# Side-chain changes in a minibinder against an anti-sigma factor antagonist

The target, an anti-sigma factor antagonist from Succinivibrionaceae: MQVTTSKLENKTLFAIDGRIDATTAPQLENTMLGKTQEASEAVLVDFSNVEYISSAGLRTMLKLAKLCNSKKLALRLFGLKPNVLEVFKVSGFSGIIKINADLNEALSSL

The starting binder, 87 residues long: SFWYLLLDDDEEVIDLILRFIDLVLEYREKFGKKNAPFMERAMKEMYRWFIKYRNGEISYDEFLRKLREILERVKKEFREAEAKANQ

Backbone model:
Amino acid sequence: MQVTTSKLENKTLFAIDGRIDATTAPQLENTMLGKTQEASEAVLVDFSNVEYISSAGLRTMLKLAKLCNSKKLALRLFGLKPNVLEVFKVSGFSGIIKINADLNEALSSL
Amino acid sequence: SFWYLLLDDDEEVIDLILRFIDLVLEYREKFGKKNAPFMERAMKEMYRWFIKYRNGEISYDEFLRKLREILERVKKEFREAEAKANQ
């Protein structure tokens, strides 16, 4: 599992590649929460190369959402594959974290 | 809604809810893409106990105890569903 951080204007973009499970979630969490301390305006998370997410991954995304809320940052996830999107829907996370189809839609929603 | 329980800053409440979500996802993988009725009832029950806690009708410790009881009951109901499927 790899996570890359980049800036898009005043927004922070995380791109995740691989599986998000109990083994990989700690690295993802440390990177995203650390970089979000320095973020402004919005945090965008690219899920287009994410193959799988477990409840450990959902916990990581919840922590990110709470941090963004406390810092008044918008949070958008995008590019979720059908199997991963289903996990967010079944767990109800789609009701508390905004998910868009792609980057352009995420940016338009800000 | 059930999900505002996840907005609580309490790590123990969040942990219990996520452990319940693990069971829901495991059940769906084993029995198809539908929720078991007993899991939907558990979601509603957890929400009702949360409302009582928020309104001061029960203590924090009692709320946690109710969540743990619900989780254990769901585990038992899941094992029973697995046993019937193997008959």
């Amino acid at each position: 599992m790899q996570v890359t951080t980049s800036k898009l204007e005043n927004k922070t973009l995380f791109a995740i590649d691989g599986r998000i499970d109990a083994t990989t979630a700690p690295q993802l969490e440390n990177t995203m929460l650390g970089k979000t301390q320095e973020a402004s305006e919005a945090v965008l998370v690219d899920f287009s190369n994410v193959e799988y997410i477990s409840s450990a991954g959902l916990r990581t995304m919840l922590k990110l959402a709470k941090l963004c809320n406390s810092k008044k940052l918008a949070l958008r996830l995008f590019g979720l594959k059908p199997n991963v999107l289903e996990v967010f829907k079944v767990s109800g996370f789609s009701g508390i974290i905004k998910i868009n189809a792609d980057l352009n839609e995420a940016l338009s929603s800000l | 809604s059930f999900w505002y329980l996840l907005l609580d800053d309490d790590e123990e409440v969040i942990d219990l809810i996520l452990r319940f979500i693990d069971l829901v996802l495991e059940y769906r993988e084993k029995f198809g893409k539908k929720n078991a009725p007993f899991m939907e009832r558990a979601m509603k029950e957890m929400y009702r106990w949360f409302i009582k806690y928020r309104n001061g009708e029960i203590s924090y410790d009692e709320f946690l105890r109710k969540l743990r009881e619900i989780l254990e009951r769901v585990k038992k109901e899941f094992r029973e569903a697995e046993a019937k499927a193997n008959q």

Nothing here was measured: the structures were predicted, and every binding outcome was inferred from them.

The site was mostly helical, with a hydrophobic patch (Leu62, Val87, Val90, Phe93, Ile96) bordered by charged Arg59, Lys66 and Glu86. The starting binder met it mainly with its first two helices, using Leu6, Leu18 and Leu25 for nonpolar packing. Each design was compared with the parent sequence, meaning the best one up to that point.

## L7Y/D22E

With L7Y/D22E, the predicted complex stayed about as strong as before. In the binder's first helix, Leu7 had grazed target Lys66, whereas Tyr7 lay against Ile96. In the second, Glu22 still touched target Ser55 but lacked Asp22's hydrogen bond. The parent sequence was kept.

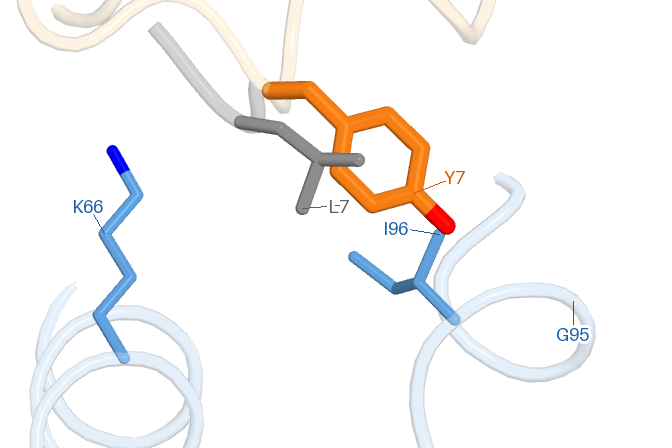
L7Y near target Lys66, Gly95 and Ile96, with the old side chain gray, the new one orange and target residues blue. The close-ups each come from a single predicted structure, whose polar contacts are dashed; the discussion ignores those that don't recur across predictions.

## A85S/Q87N

A85S/Q87N in the binder left predicted binding essentially as it was, and was not adopted. Both positions, at the end of the fourth helix and just beyond it, lacked lasting target contact before and after.

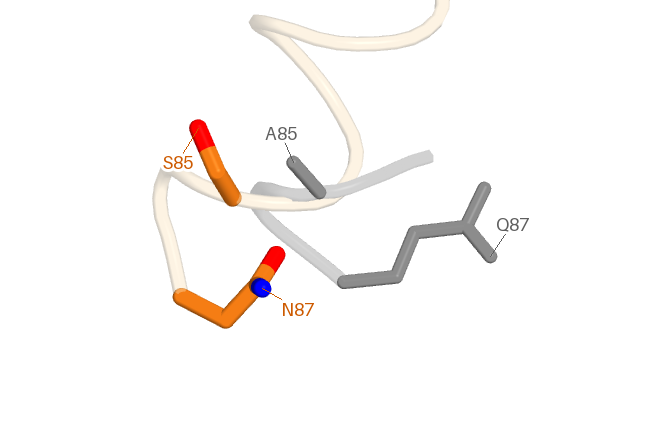
A85S/Q87N, with no target residue close enough to draw.

## L7M/D22A

L7M/D22A was a predicted improvement and became the parent sequence. Flexible Met7 settled against target Ala65 and Lys66, while Ala22 gave up the hydrogen bond to Ser55. Binder Tyr4 also gained contact with Ile96 and a hydrogen bond to the Gly95 backbone. Closer packing of the first helix may have helped, although neither change was tested alone.

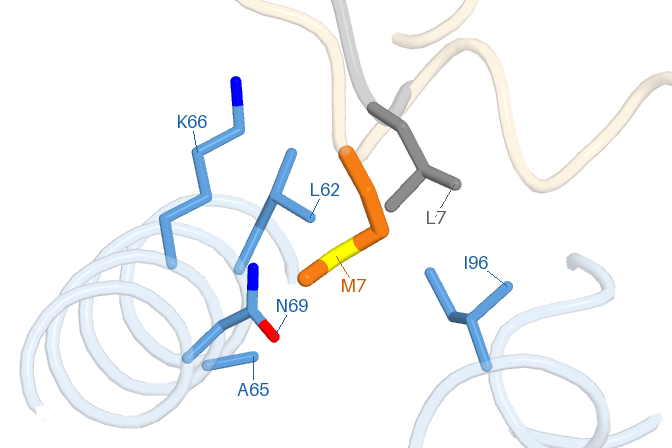
L7M beside target Leu62, Ala65, Lys66, Asn69 and Ile96.

## I21M

Introducing I21M brought a steep decline in predicted binding, and it was dropped. Ile21, in the binder's second helix, had rested on target Ser91; with methionine, no reliable bound arrangement emerged. The compact, branched isoleucine probably fitted this spot better than a longer, more mobile chain.

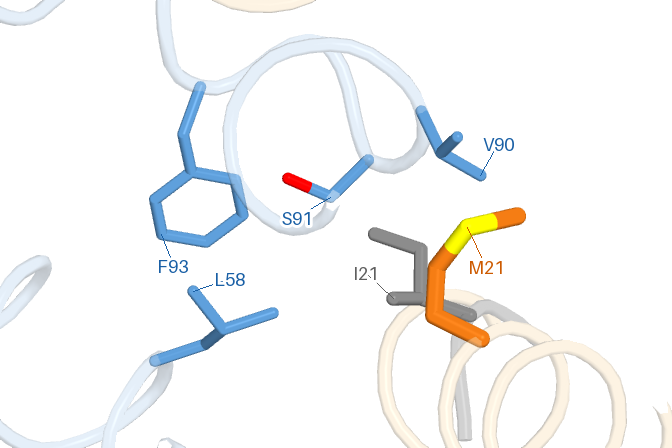
I21M among target Leu58, Val90, Ser91 and Phe93.

## L6M/I21N

The L6M/I21N design fell far below the parent sequence in prediction and could not be placed confidently on the target. Binder Leu6 had nestled against Leu62, Phe93 and Ile96, its backbone hydrogen-bonded to Lys66. Methionine altered that shape, while asparagine made position 21 polar. Either could have been responsible, and both were discarded.

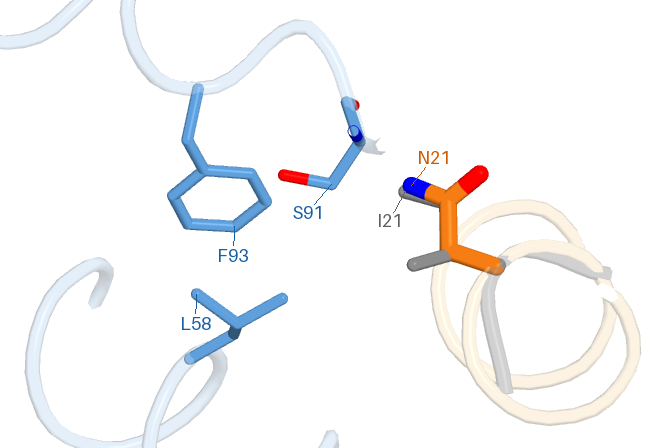
I21N near target Leu58, Ser91 and Phe93, with the variant laid onto the earlier design's pose.

## D15N/L25F

The modeled complex suggested that D15N/L25F greatly loosened binding, leaving the binder's placement uncertain. Asn15 removed the charge that had paired with target Arg59, and Phe25 put a bulky ring where leucine had met Val87. The two effects could not be separated, and the parent sequence stood.

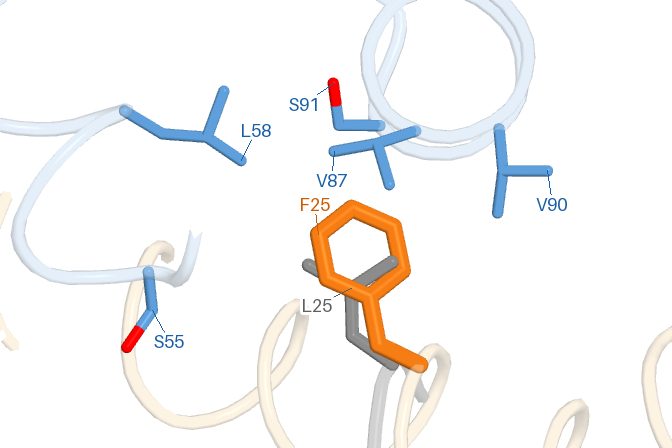
L25F near target Ser55, Leu58, Val87, Val90 and Ser91.

## I14N/I17Y

Owing to I14N/I17Y, the predicted complex strengthened, and both second-helix changes were carried forward. Ile14 had by then only skimmed target Leu62 and Lys66; Asn14 sat against Leu62. Ile17 had made no lasting contact, but Tyr17 hydrogen-bonded to the Ser91 backbone. Tyrosine's reach and hydroxyl plausibly helped, though the gain belonged to the pair.

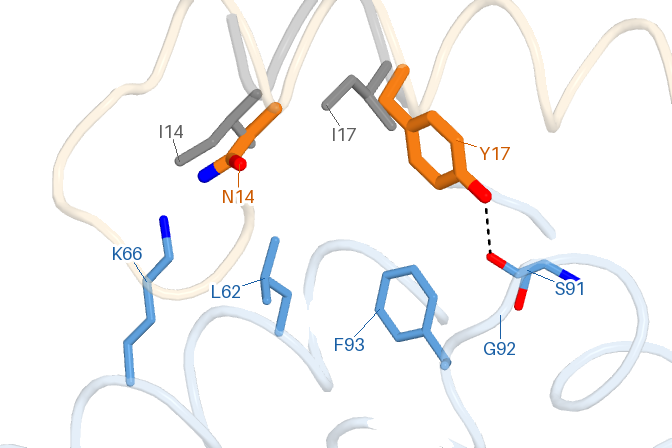
I14N/I17Y facing target Leu62, Lys66, Ser91, Gly92 and Phe93.

## F2Y/R28I

F2Y/R28I in the binder weakened predicted binding and was set aside. Position 2 stayed off the target. Ile28 kept Arg28's packing on target Val90 but lost its salt bridge to Glu86, which binder Lys33 took up. Met7 shifted from Ala65 and Lys66 to Ile96, and Leu6 lost its backbone bond to Lys66. Arginine likely suited position 28 by offering both a nonpolar stem and a charged tip.

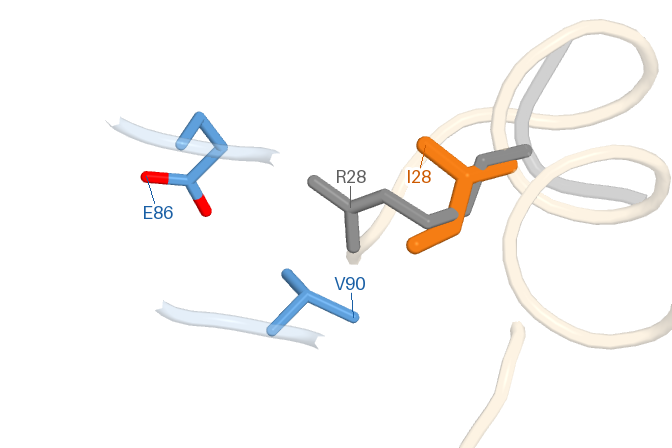
R28I beside target Glu86 and Val90.

## M43Q/M46I

M43Q/M46I made no real predicted difference, so the parent sequence remained. In the binder's third helix, position 43 brushed target Val90 with either side chain, and position 46 stayed clear. Target Lys66 exchanged a hydrogen bond with binder Asp8's backbone for one with Asn14.

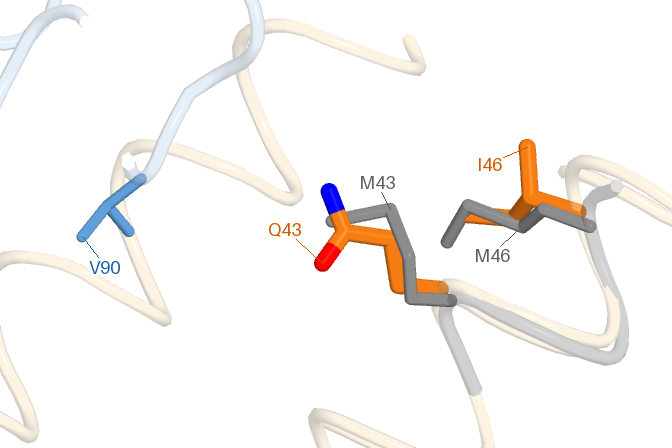
M43Q/M46I near target Val90.

## L6E

Introducing L6E caused a sharp drop in predicted binding, with no dependable docked structure, and it was rejected. Binder Leu6 had covered target Leu62 and Ile96. Glutamate there would probably have had to shed water against nonpolar side chains, a costly position for a charge.

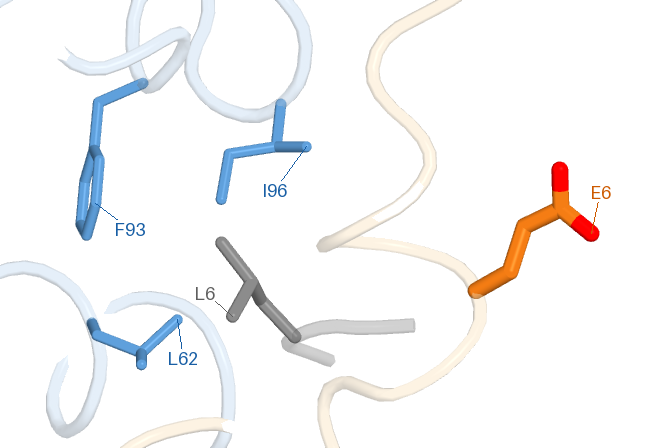
L6E against target Leu62, Phe93 and Ile96, with the variant laid onto the earlier design's pose.

## R65E

The R65E design was predicted to perform like the parent sequence and was not kept. This fourth-helix binder position did not engage the target with either charge.

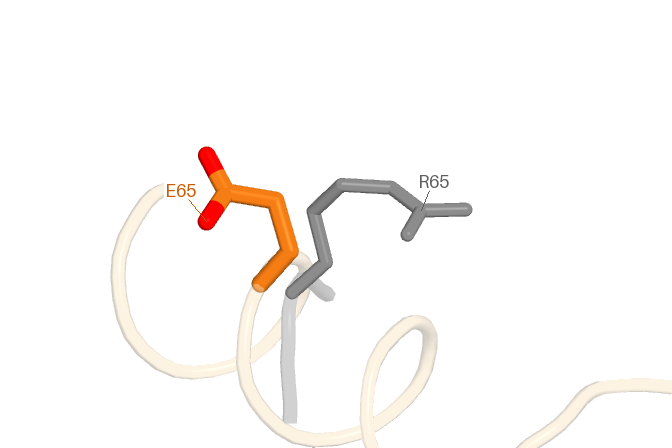
R65E, with no target residue within drawing distance.

## E11D/I21M

Modeling suggested that E11D/I21M loosened binding, and it was dropped. Binder Glu11 had by then no stable contact, and Asp11 only grazed target Lys66. This time Met21 did rest on Ser91, while Asn14 bonded to Lys66 and Leu18 gained contact with Leu58. These contacts did not explain the decline, but it agreed with the earlier preference for isoleucine at 21.

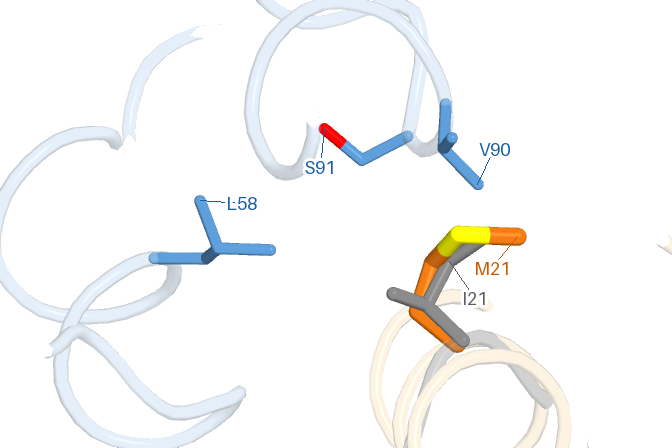
I21M beside target Leu58, Val90 and Ser91.

## M7E/D8V

With M7E/D8V, the predicted complex held roughly level, and the parent sequence stayed. Binder Met7 had lain along target Ala65, Lys66 and Asn69; Glu7 leaned on Ile96 instead. Val8 preserved the hydrogen bond to Lys66, which needed only the backbone. Lys66 also gained Asn14 as a partner and lost Leu6. This end of the helix appeared adaptable.

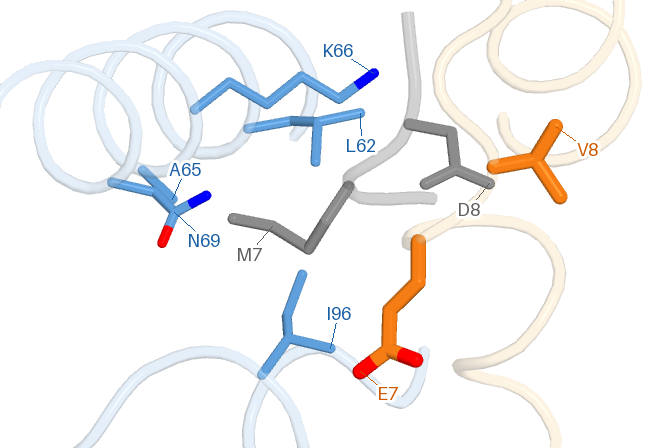
M7E/D8V near target Leu62, Ala65, Lys66, Asn69 and Ile96.

## D9G

D9G in the binder strengthened predicted binding and was carried forward. Asp9, in the loop between the first two helices, had no lasting target contact. Gly9 made a backbone hydrogen bond to target Lys66, replacing that of Asp8. Asn14 also bonded to Lys66, and Met7 added contact with Ile96. Glycine's backbone freedom probably let the loop settle more comfortably around the lysine.

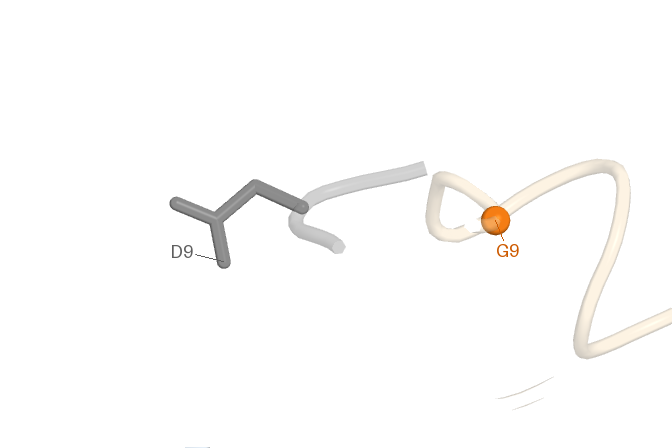
D9G, with the old binder laid onto the new pose and no target residue close enough to draw.

## D15K/L25F

D15K/L25F was a large predicted regression and was discarded. Binder Lys15 lost the salt bridge to target Arg59, presenting a like charge instead. Phe25 reached Ser54 and Ser55 as well as Val87, yet the broader contact did not rescue the design. As with D15N/L25F, the lost acid was a plausible cause, but the ring could not be excluded.

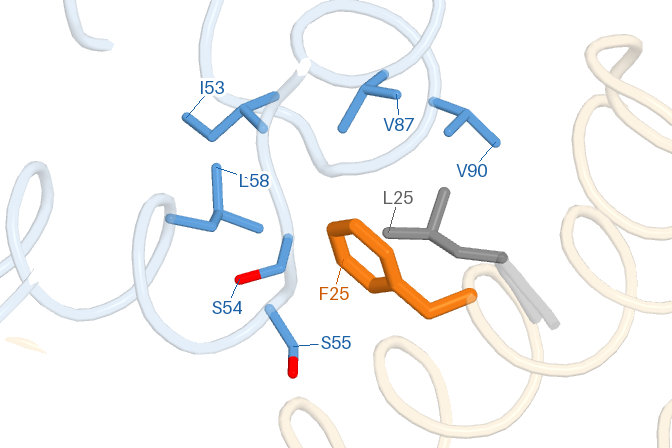
L25F among target Ile53, Ser54, Ser55, Leu58, Val87 and Val90.

## M43Q

Introducing M43Q alone gave no appreciable shift in predicted binding, and it was not retained. Binder Met43 had brushed target Val90, and Gln43 lightly touched Val90 and Ser91, apparently too peripheral a contact to matter.

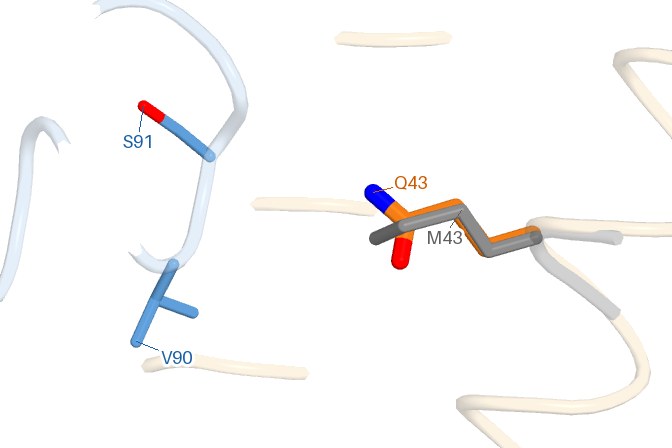
M43Q near target Val90 and Ser91.

## The final design

The best design carried L7M/D9G/I14N/I17Y/D22A. It was predicted to bind far better than the start, with a confidently modeled interface.

Its sequence: SFWYLLMDGDEEVNDLYLRFIALVLEYREKFGKKNAPFMERAMKEMYRWFIKYRNGEISYDEFLRKLREILERVKKEFREAEAKANQ

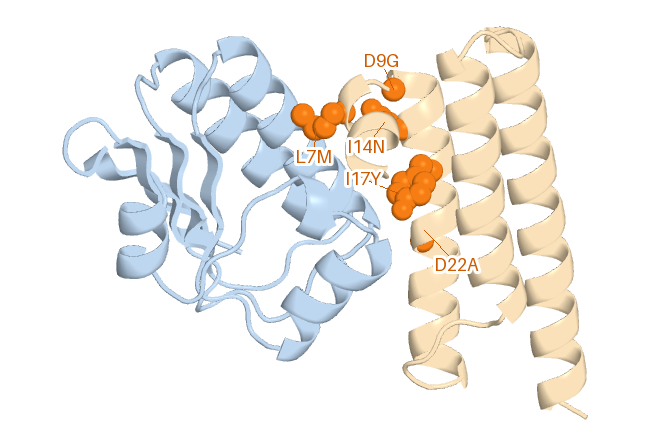
The whole final complex, with the target pale blue, the binder pale orange and side chains that differ from the start as orange spheres.

## What the target wanted from a binder

The predictions favored an aliphatic center: binder Leu6 on target Leu62, Phe93 and Ile96, and branched Ile21 on Ser91. Leu18 on Arg59 and Phe93, and Trp3 on Ile96, added packing but were never varied. Complementary charges flanked this center, with Asp15 facing Arg59 and Arg28 facing Glu86, and Leu25 covered Val87; these three were only changed alongside other positions.

The favored additions were a flexible glycine at binder position 9 and, as parts of pairs, Met7 with Ala22 and Asn14 with Tyr17. They supplied packing near target Ala65 and hydrogen bonds to Lys66 and the Ser91 backbone. Changes away from the interface offered little. The predictions argued against glutamate at 6, methionine at 21, and designs that removed the acid at 15 while enlarging 25 or gave up the arginine at 28.